# Mutating a helical minibinder against a DUF402 protein

The starting design is a 69-residue, three-helix minibinder that lies against a helical patch of a DUF402 domain-containing protein from unclassified Lachnospiraceae. All structures and binding outcomes here are computed; none is measured.

Target: MKTKRMTRSDWKRVYRKRFYMENYEHSGKNGKISLFTIEDLRAPLLVCYQEKWITVADVNYSWLQIAFEGEYFWLTAMFDEKNCLKEIYVDMTDGNNLETEDPYFRDMYLDYVIMGDSDEVIELDRDELEEAYDYGEITKEQYIRTLMEGERLLGFLTAHGEDVKELVKREQRRLKRCSLSDLGRSI

Starting design: NDDEEKRKEALKRLEELIEKLKKRAGKDDERFRRLIRIAELLMKDMEENGPEDIEEAMRFMAGLMELAQ

Predicted starting complex, target first:
């Protein structure tokens, strides 16, 4: 299991970025919301889904992240330099550690993606989750919970994908203004 | 005892859920097949553990019942 941090401080590809984070509440749940904007990186990051290539990280791209206490997923929405949504990427997690200076999660392998120009929910890496369980790398509790929470998330994204896109677009605009007022806060 | 009765009732409810899901999955529904797999995992877990050690599996079963609605 990999550990991922909200600041992405261990991400060697990115040389400089601006980072902003605040407490967040949505639909009665408390959590964290953040935005980082890439200022300099080694090379653009491209990903391929169903033979379609999209760029998800480059200069002046921004990543919006939302995570809630007591949930088992972590949402990342990736925007290009013109603030167009490239994708929403949702990691299944072993819980979200939000009470630290740099919130983090342990990746439970299973992921869900919605590309910015599509309604389709794409599931990724279920075979890695299965393999991790088969080799004893995760517990039975972790495995079953991830399967169930994955089904819950898939149902939600399928039914409410457009609402989620509108939410992340609105919050990205808001946080981009907050991030500009905090210039010089590099991770 | 109470713990063994709880385990037996839970296993019966999971068997009933699997049968219900199989009827709904007969057309085309990878989702129902995935839910059946989860139910089968929970039944195996409950069968492999002592009746006093299934509280966690019981919590997962409640969540699965909600998902299957």
């Amino acid at each position: 299991m990999k550990t991922k941090r909200m600041t992405r401080s261990d991400w060697k590809r990115v040389y400089r970025k601006r980072f902003y984070m605040e407490n967040y509440e949505h639909s009665g749940k408390n959590g964290k919301i953040s935005l980082f904007t890439i200022e300099d990186l080694r090379a653009p990051l491209l990903v391929c889904y169903q033979e379609k290539w999209i760029t998800v990280a480059d200069v002046n791209y921004s990543w919006l992240q939302i995570a809630f206490e007591g949930e088992y997923f972590w949402l990342t929405a990736m925007f290009d330099e013109k603030n167009c949504l490239k994708e929403i990427y949702v990691d299944m997690t072993d819980g979200n550690n939000l009470e630290t200076e740099d919130p983090y999660f342990r990746d439970m392998y299973l992921d869900y993606v919605i590309m910015g120009d599509s309604d389709e929910v794409i599931e990724l890496d279920r075979d890695e989750l299965e393999e991790a369980y088969d080799y004893g790398e995760i517990t039975k509790e972790q495995y079953i919970r991830t399967l169930m929470e994955g089904e819950r998330l898939l149902g939600f994204l399928t039914a409410h994908g457009e609402d989620v896109k509108e939410l992340v677009k609105r919050e990205q605009r808001r946080l981009k203004r907050c991030s500009l007022s905090d210039l010089g806060r590099s991770i | 005892n109470d713990d063994e009765e709880k385990r037996k009732e839970a296993l019966k409810r999971l068997e009933e859920l699997i049968e219900k899901l199989k009827k709904r999955a007969g057309k085309d529904d990878e989702r129902f097949r995935r839910l059946i797999r989860i139910a089968e995992l929970l039944m195996k877990d409950m069968e492999e553990n002592g009746p006093e050690d299934i509280e966690e599996a019981m919590r997962f079963m409640a969540g699965l019942m909600e998902l299957a609605q």

Binder residues I38, L41 and L42 on helix 2, with F60 and L67 on helix 3, cover a hydrophobic strip formed by the target's Y143, I144, L147 and M148. Around it, binder R34 forms a salt bridge with target E151, R37 with E130, D45 and E48 with K140, and E66 with R152. Binder R34 also lies near the like charge of target R126, as does E56 near E141.

Each mutant is made from, and compared with, the best design so far, called the template. Mutations always refer to the binder.

## 1. E48Q

The E48Q mutant is predicted to bind more weakly. On helix 2, the salt bridge to target K140 becomes a hydrogen bond, and binder L42 loses its packing on target I144. A neutral amide is probably a weaker partner for lysine than a carboxylate. The starting design remains the template.

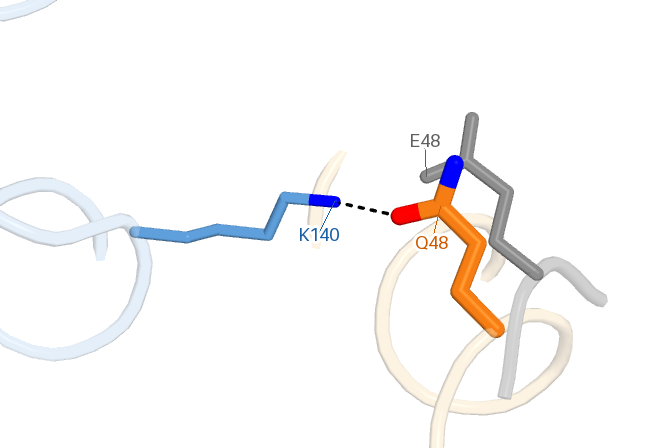
E48Q beside target K140, with the old side chain in gray, the new one in orange and target residues in blue. In every panel, a dashed line is a polar contact in that particular model; the text goes by what most predictions agree on, which may be fewer bonds.

## 2. R31Y and E66R

With R31Y and E66R, predicted affinity falls sharply. No reliable pose emerges, and the pair is dropped. In the template, R31 on helix 2 only grazes target E151, while E66 on helix 3 pairs with target R152. Facing that arginine with another could cause repulsion, although neither mutation is tested alone.

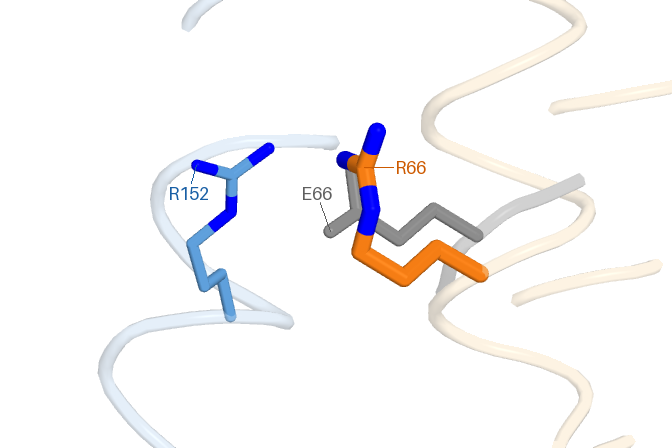
E66R with target R152.

## 3. R37E, E56D and L67I

Combining R37E, E56D and L67I gives a far poorer predicted binder, with no dependable placement. R37E reverses a charge that pairs with target E130 and removes the arginine that hydrogen-bonds to Y143. E56D keeps an acid near target E141, and L67I reshapes a side chain that rests on M148, E151 and R152. Any of these could contribute, and none is kept.

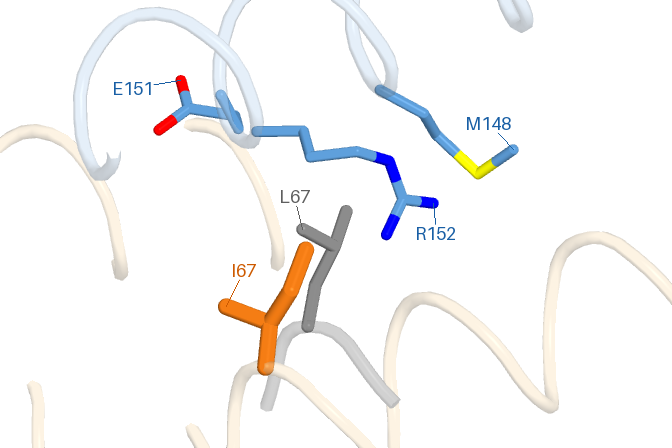
L67I with target M148, E151 and R152, the mutant overlaid on the template's pose.

## 4. R31M, I38V and L42M

The mutant carrying R31M, I38V and L42M on helix 2 is predicted to bind much more weakly, and in a different pose. Binder I38 and L42 previously covered target L147, M148 and I144. Now M31 rests on target L46 and W53, V38 brushes target P44 and L46, and M42 has no lasting contact. Altered hydrophobic packing may destabilize the original arrangement. The template is unchanged.

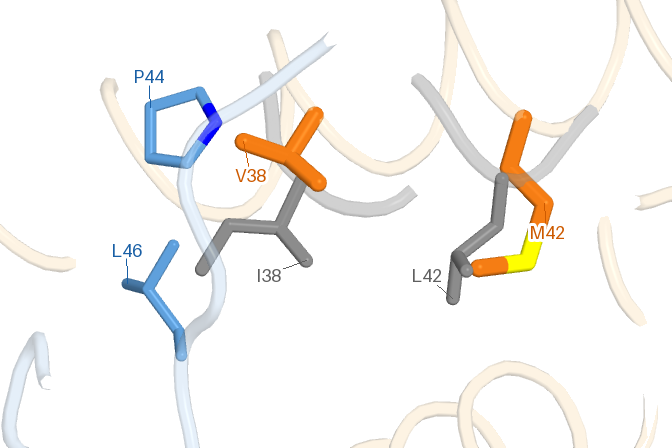
I38V and L42M with target P44 and L46, the template overlaid on the new pose.

## 5. N1S, E56W and F60I

With N1S, E56W and F60I, predicted affinity rises. On helix 3, W56 replaces an acid beside target E141 and packs against both E141 and I144. The smaller I60 keeps target R145 and M148 but gives up E141 and I144. Elsewhere, binder L64 now reaches M148, and R31 gains a salt bridge to target E151 and a hydrogen bond to its backbone. Residue 1 stays clear of the target.

Relieving charge repulsion while covering hydrophobic surface is a plausible explanation, but the helix 3 mutations cannot be credited separately. This mutant becomes the template.

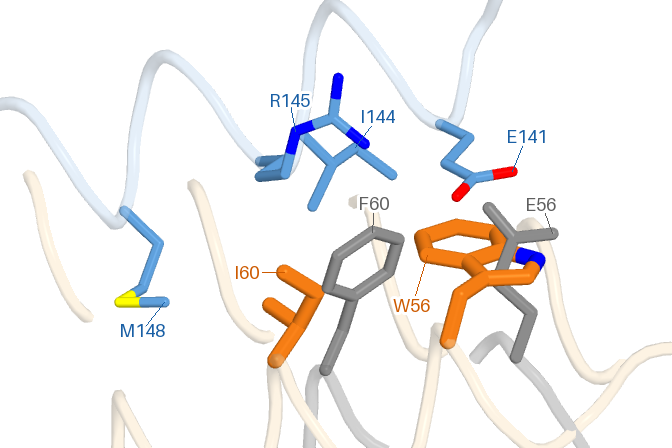
F60I and E56W with target E141, I144, R145 and M148.

## 6. I38V, E48V and E66R

Together, I38V, E48V and E66R make a much poorer predicted binder whose pose is uncertain. Valine shortens the side chain over target L147 and M148, and the other mutations remove the acids paired with K140 and R152. Losses at both the core and the rim may add up, so the template stands.

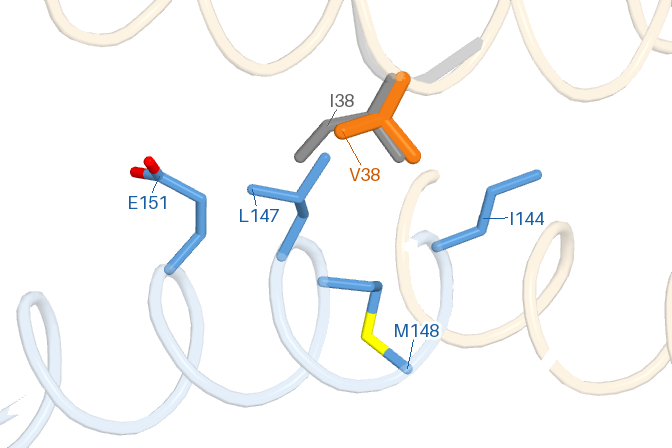
I38V with target I144, L147, M148 and E151, the mutant overlaid on the template's pose.

## 7. R31T, G63V and L64F

Predicted affinity drops steeply with R31T, G63V and L64F, and the binder cannot be placed reliably. Threonine cannot reproduce the salt bridge from R31 to target E151. On helix 3, G63 skims target M148 and R152 while L64 rests on M148, so larger side chains may crowd this region. The set is discarded.

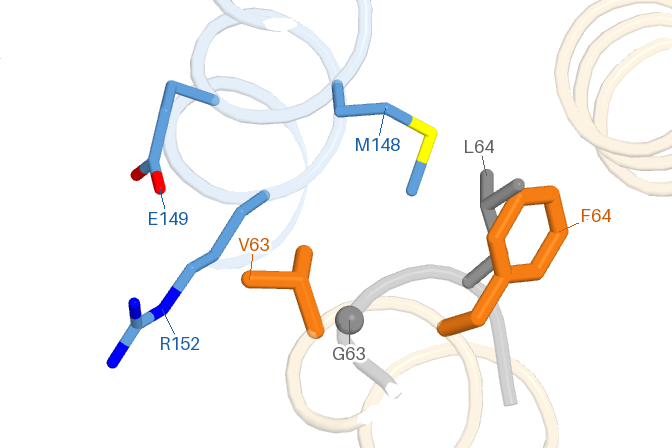
G63V and L64F with target M148, E149 and R152.

## 8. R31F, L41R and L64M

The R31F, L41R and L64M mutant is predicted to bind far more weakly, without a trustworthy pose. It removes the charge facing target E151, puts a charge where leucine covered Y143 and I144, and alters the side chain on M148. Burying arginine could be costly, though its effect is not isolated. The template stays.

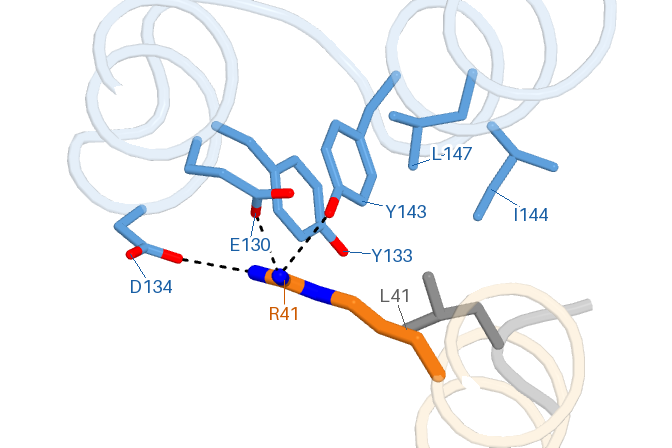
L41R with target E130, Y133, D134, Y143, I144 and L147.

## 9. L41V and L64R

Pairing L41V with L64R yields a far poorer predicted binder with no convincing pose. Valine may be too short to cover target Y143 and I144, while arginine brings charge to the nonpolar contact with M148. Both leucines are retained.

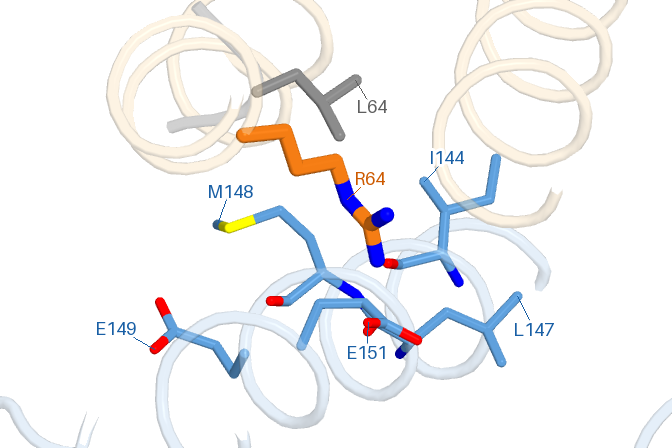
L64R with target I144, L147, M148, E149 and E151, the mutant overlaid on the template's pose.

## 10. R34A

R34A alone lowers predicted affinity greatly. Alanine on helix 2 still touches target E151, but the salt bridge is gone, as is the like-charge approach to target R126. The pairing with E151 therefore appears to outweigh any repulsion, and R34 stays.

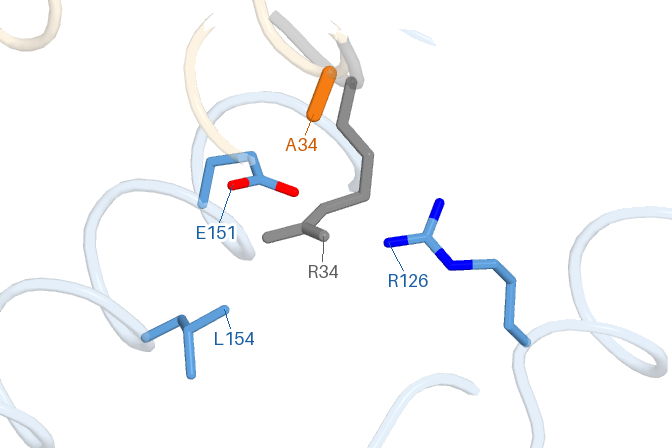
R34A with target R126, E151 and L154.

## 11. D53K

The D53K mutant is predicted to bind more tightly. In the loop before helix 3, aspartate sits near the like charge of target E141; lysine instead packs against that glutamate and forms a salt bridge. Turning repulsion into attraction is the likely cause, and this mutant is the new template.

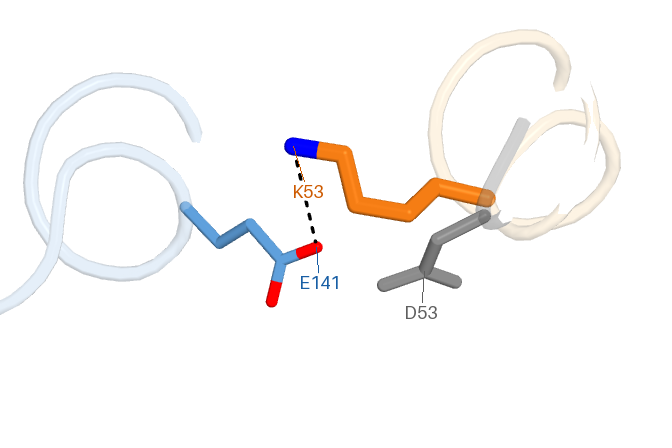
D53K with target E141.

## 12. K44E and D45Y

Adding K44E and D45Y on helix 2 gives a better predicted binder. K44 has no lasting target contact, whereas E44 forms a salt bridge with target K140. In the template, D45 only packs on K140; Y45 extends across K140, E141 and I144 and hydrogen-bonds to E141. Binder K53 loses its packing on E141 but keeps the salt bridge.

Tyrosine seems suited to this boundary, offering a ring for nonpolar surface and a hydroxyl for the acid, although the gain belongs to the pair. Both mutations enter the template.

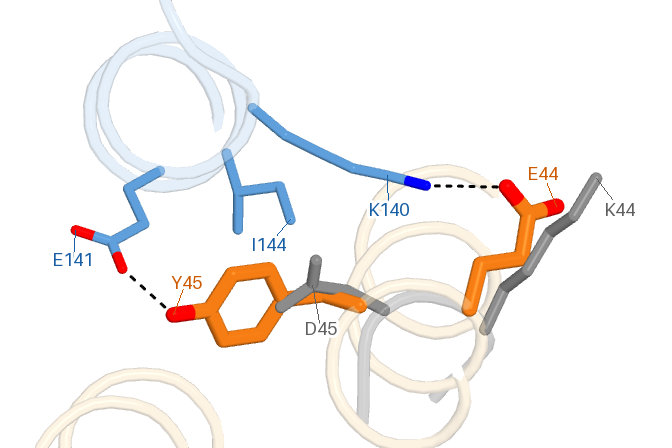
D45Y and K44E with target K140, E141 and I144.

## 13. S1N

Predicted affinity is essentially unchanged by S1N. Neither residue at the binder's N terminus holds a target contact, which suggests that N1S contributed little in mutant 5. The template keeps serine.

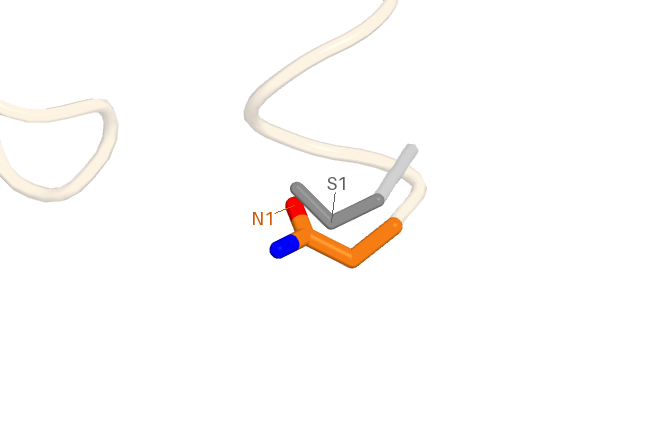
S1N, with no target residue close enough to draw.

## 14. E55D

The E55D mutant is predicted to bind about as tightly as the template. This helix 3 position keeps its charge and makes no stable target contact in either form. The mutation is not adopted.

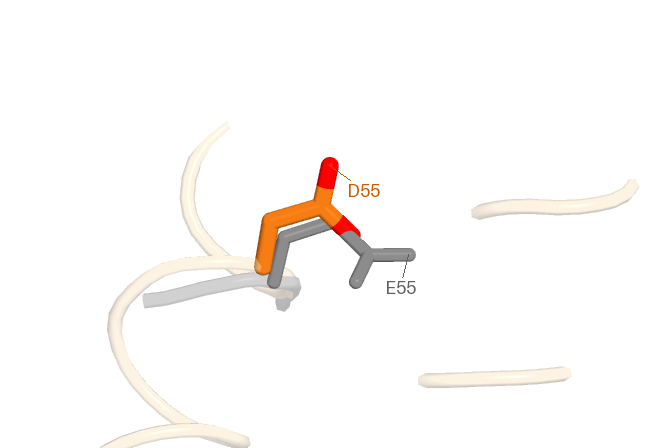
E55D, with no target residue near enough to show.

## 15. L11K and M46L

L11K on helix 1 and M46L on helix 2 leave predicted affinity much the same. Neither position engages the target before or after. Binder I60 gains packing on target I144 without evident benefit, and the template is retained.

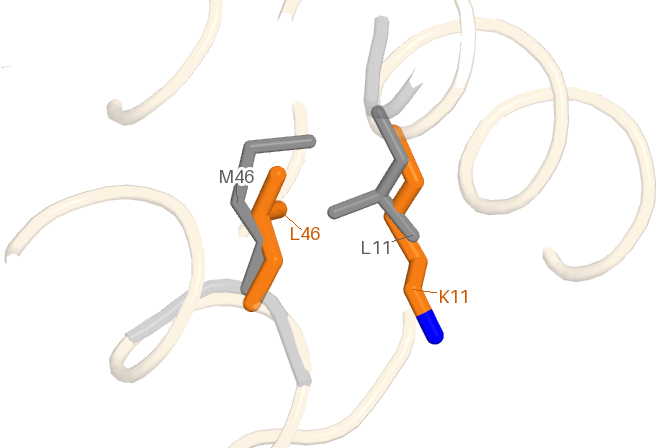
L11K and M46L, with no target residue within drawing range.

## The best design and what the target favors

The best design is mutant 12, which carries N1S, K44E, D45Y, D53K, E56W and F60I relative to the start. It is predicted to bind far more tightly than the starting design, with a confidently modelled interface.

Final design: SDDEEKRKEALKRLEELIEKLKKRAGKDDERFRRLIRIAELLMEYMEENGPEKIEWAMRIMAGLMELAQ

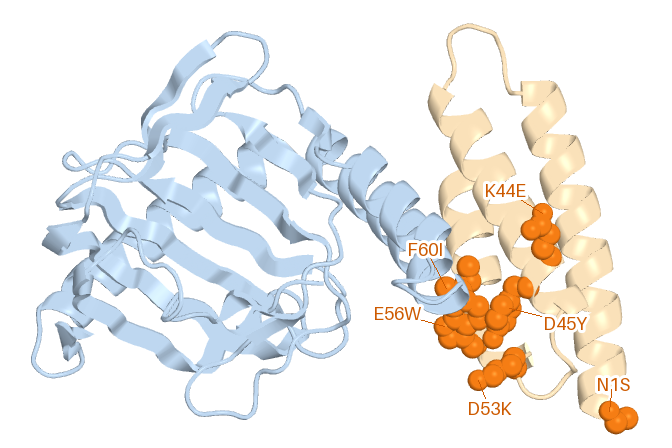
The final complex, with the target in pale blue, the binder in pale orange and side chains that differ from the start as orange spheres.

The predictions favor a hydrophobic core of binder I38, L41, I60, L64 and L67 over target Y143, I144, L147 and M148, with aromatic Y45 and W56 covering E141 and I144. At the rim, they favor complementary charges: binder R34 for target E151, R37 for E130, K53 for E141, E44 and E48 for K140, and E66 for R152. Single mutations support R34, E48 and K53 directly; the other preferences rest on contacts and combined mutations.

The predictions argue against removing these salt bridges or placing an acid beside target E141. Less certainly, they disfavor shortening or charging binder residues 38, 41 and 64, replacing R31, and adding bulk at 63 and 64. The substitutions tried at binder positions 1, 11, 46 and 55, away from the interface, make little predicted difference.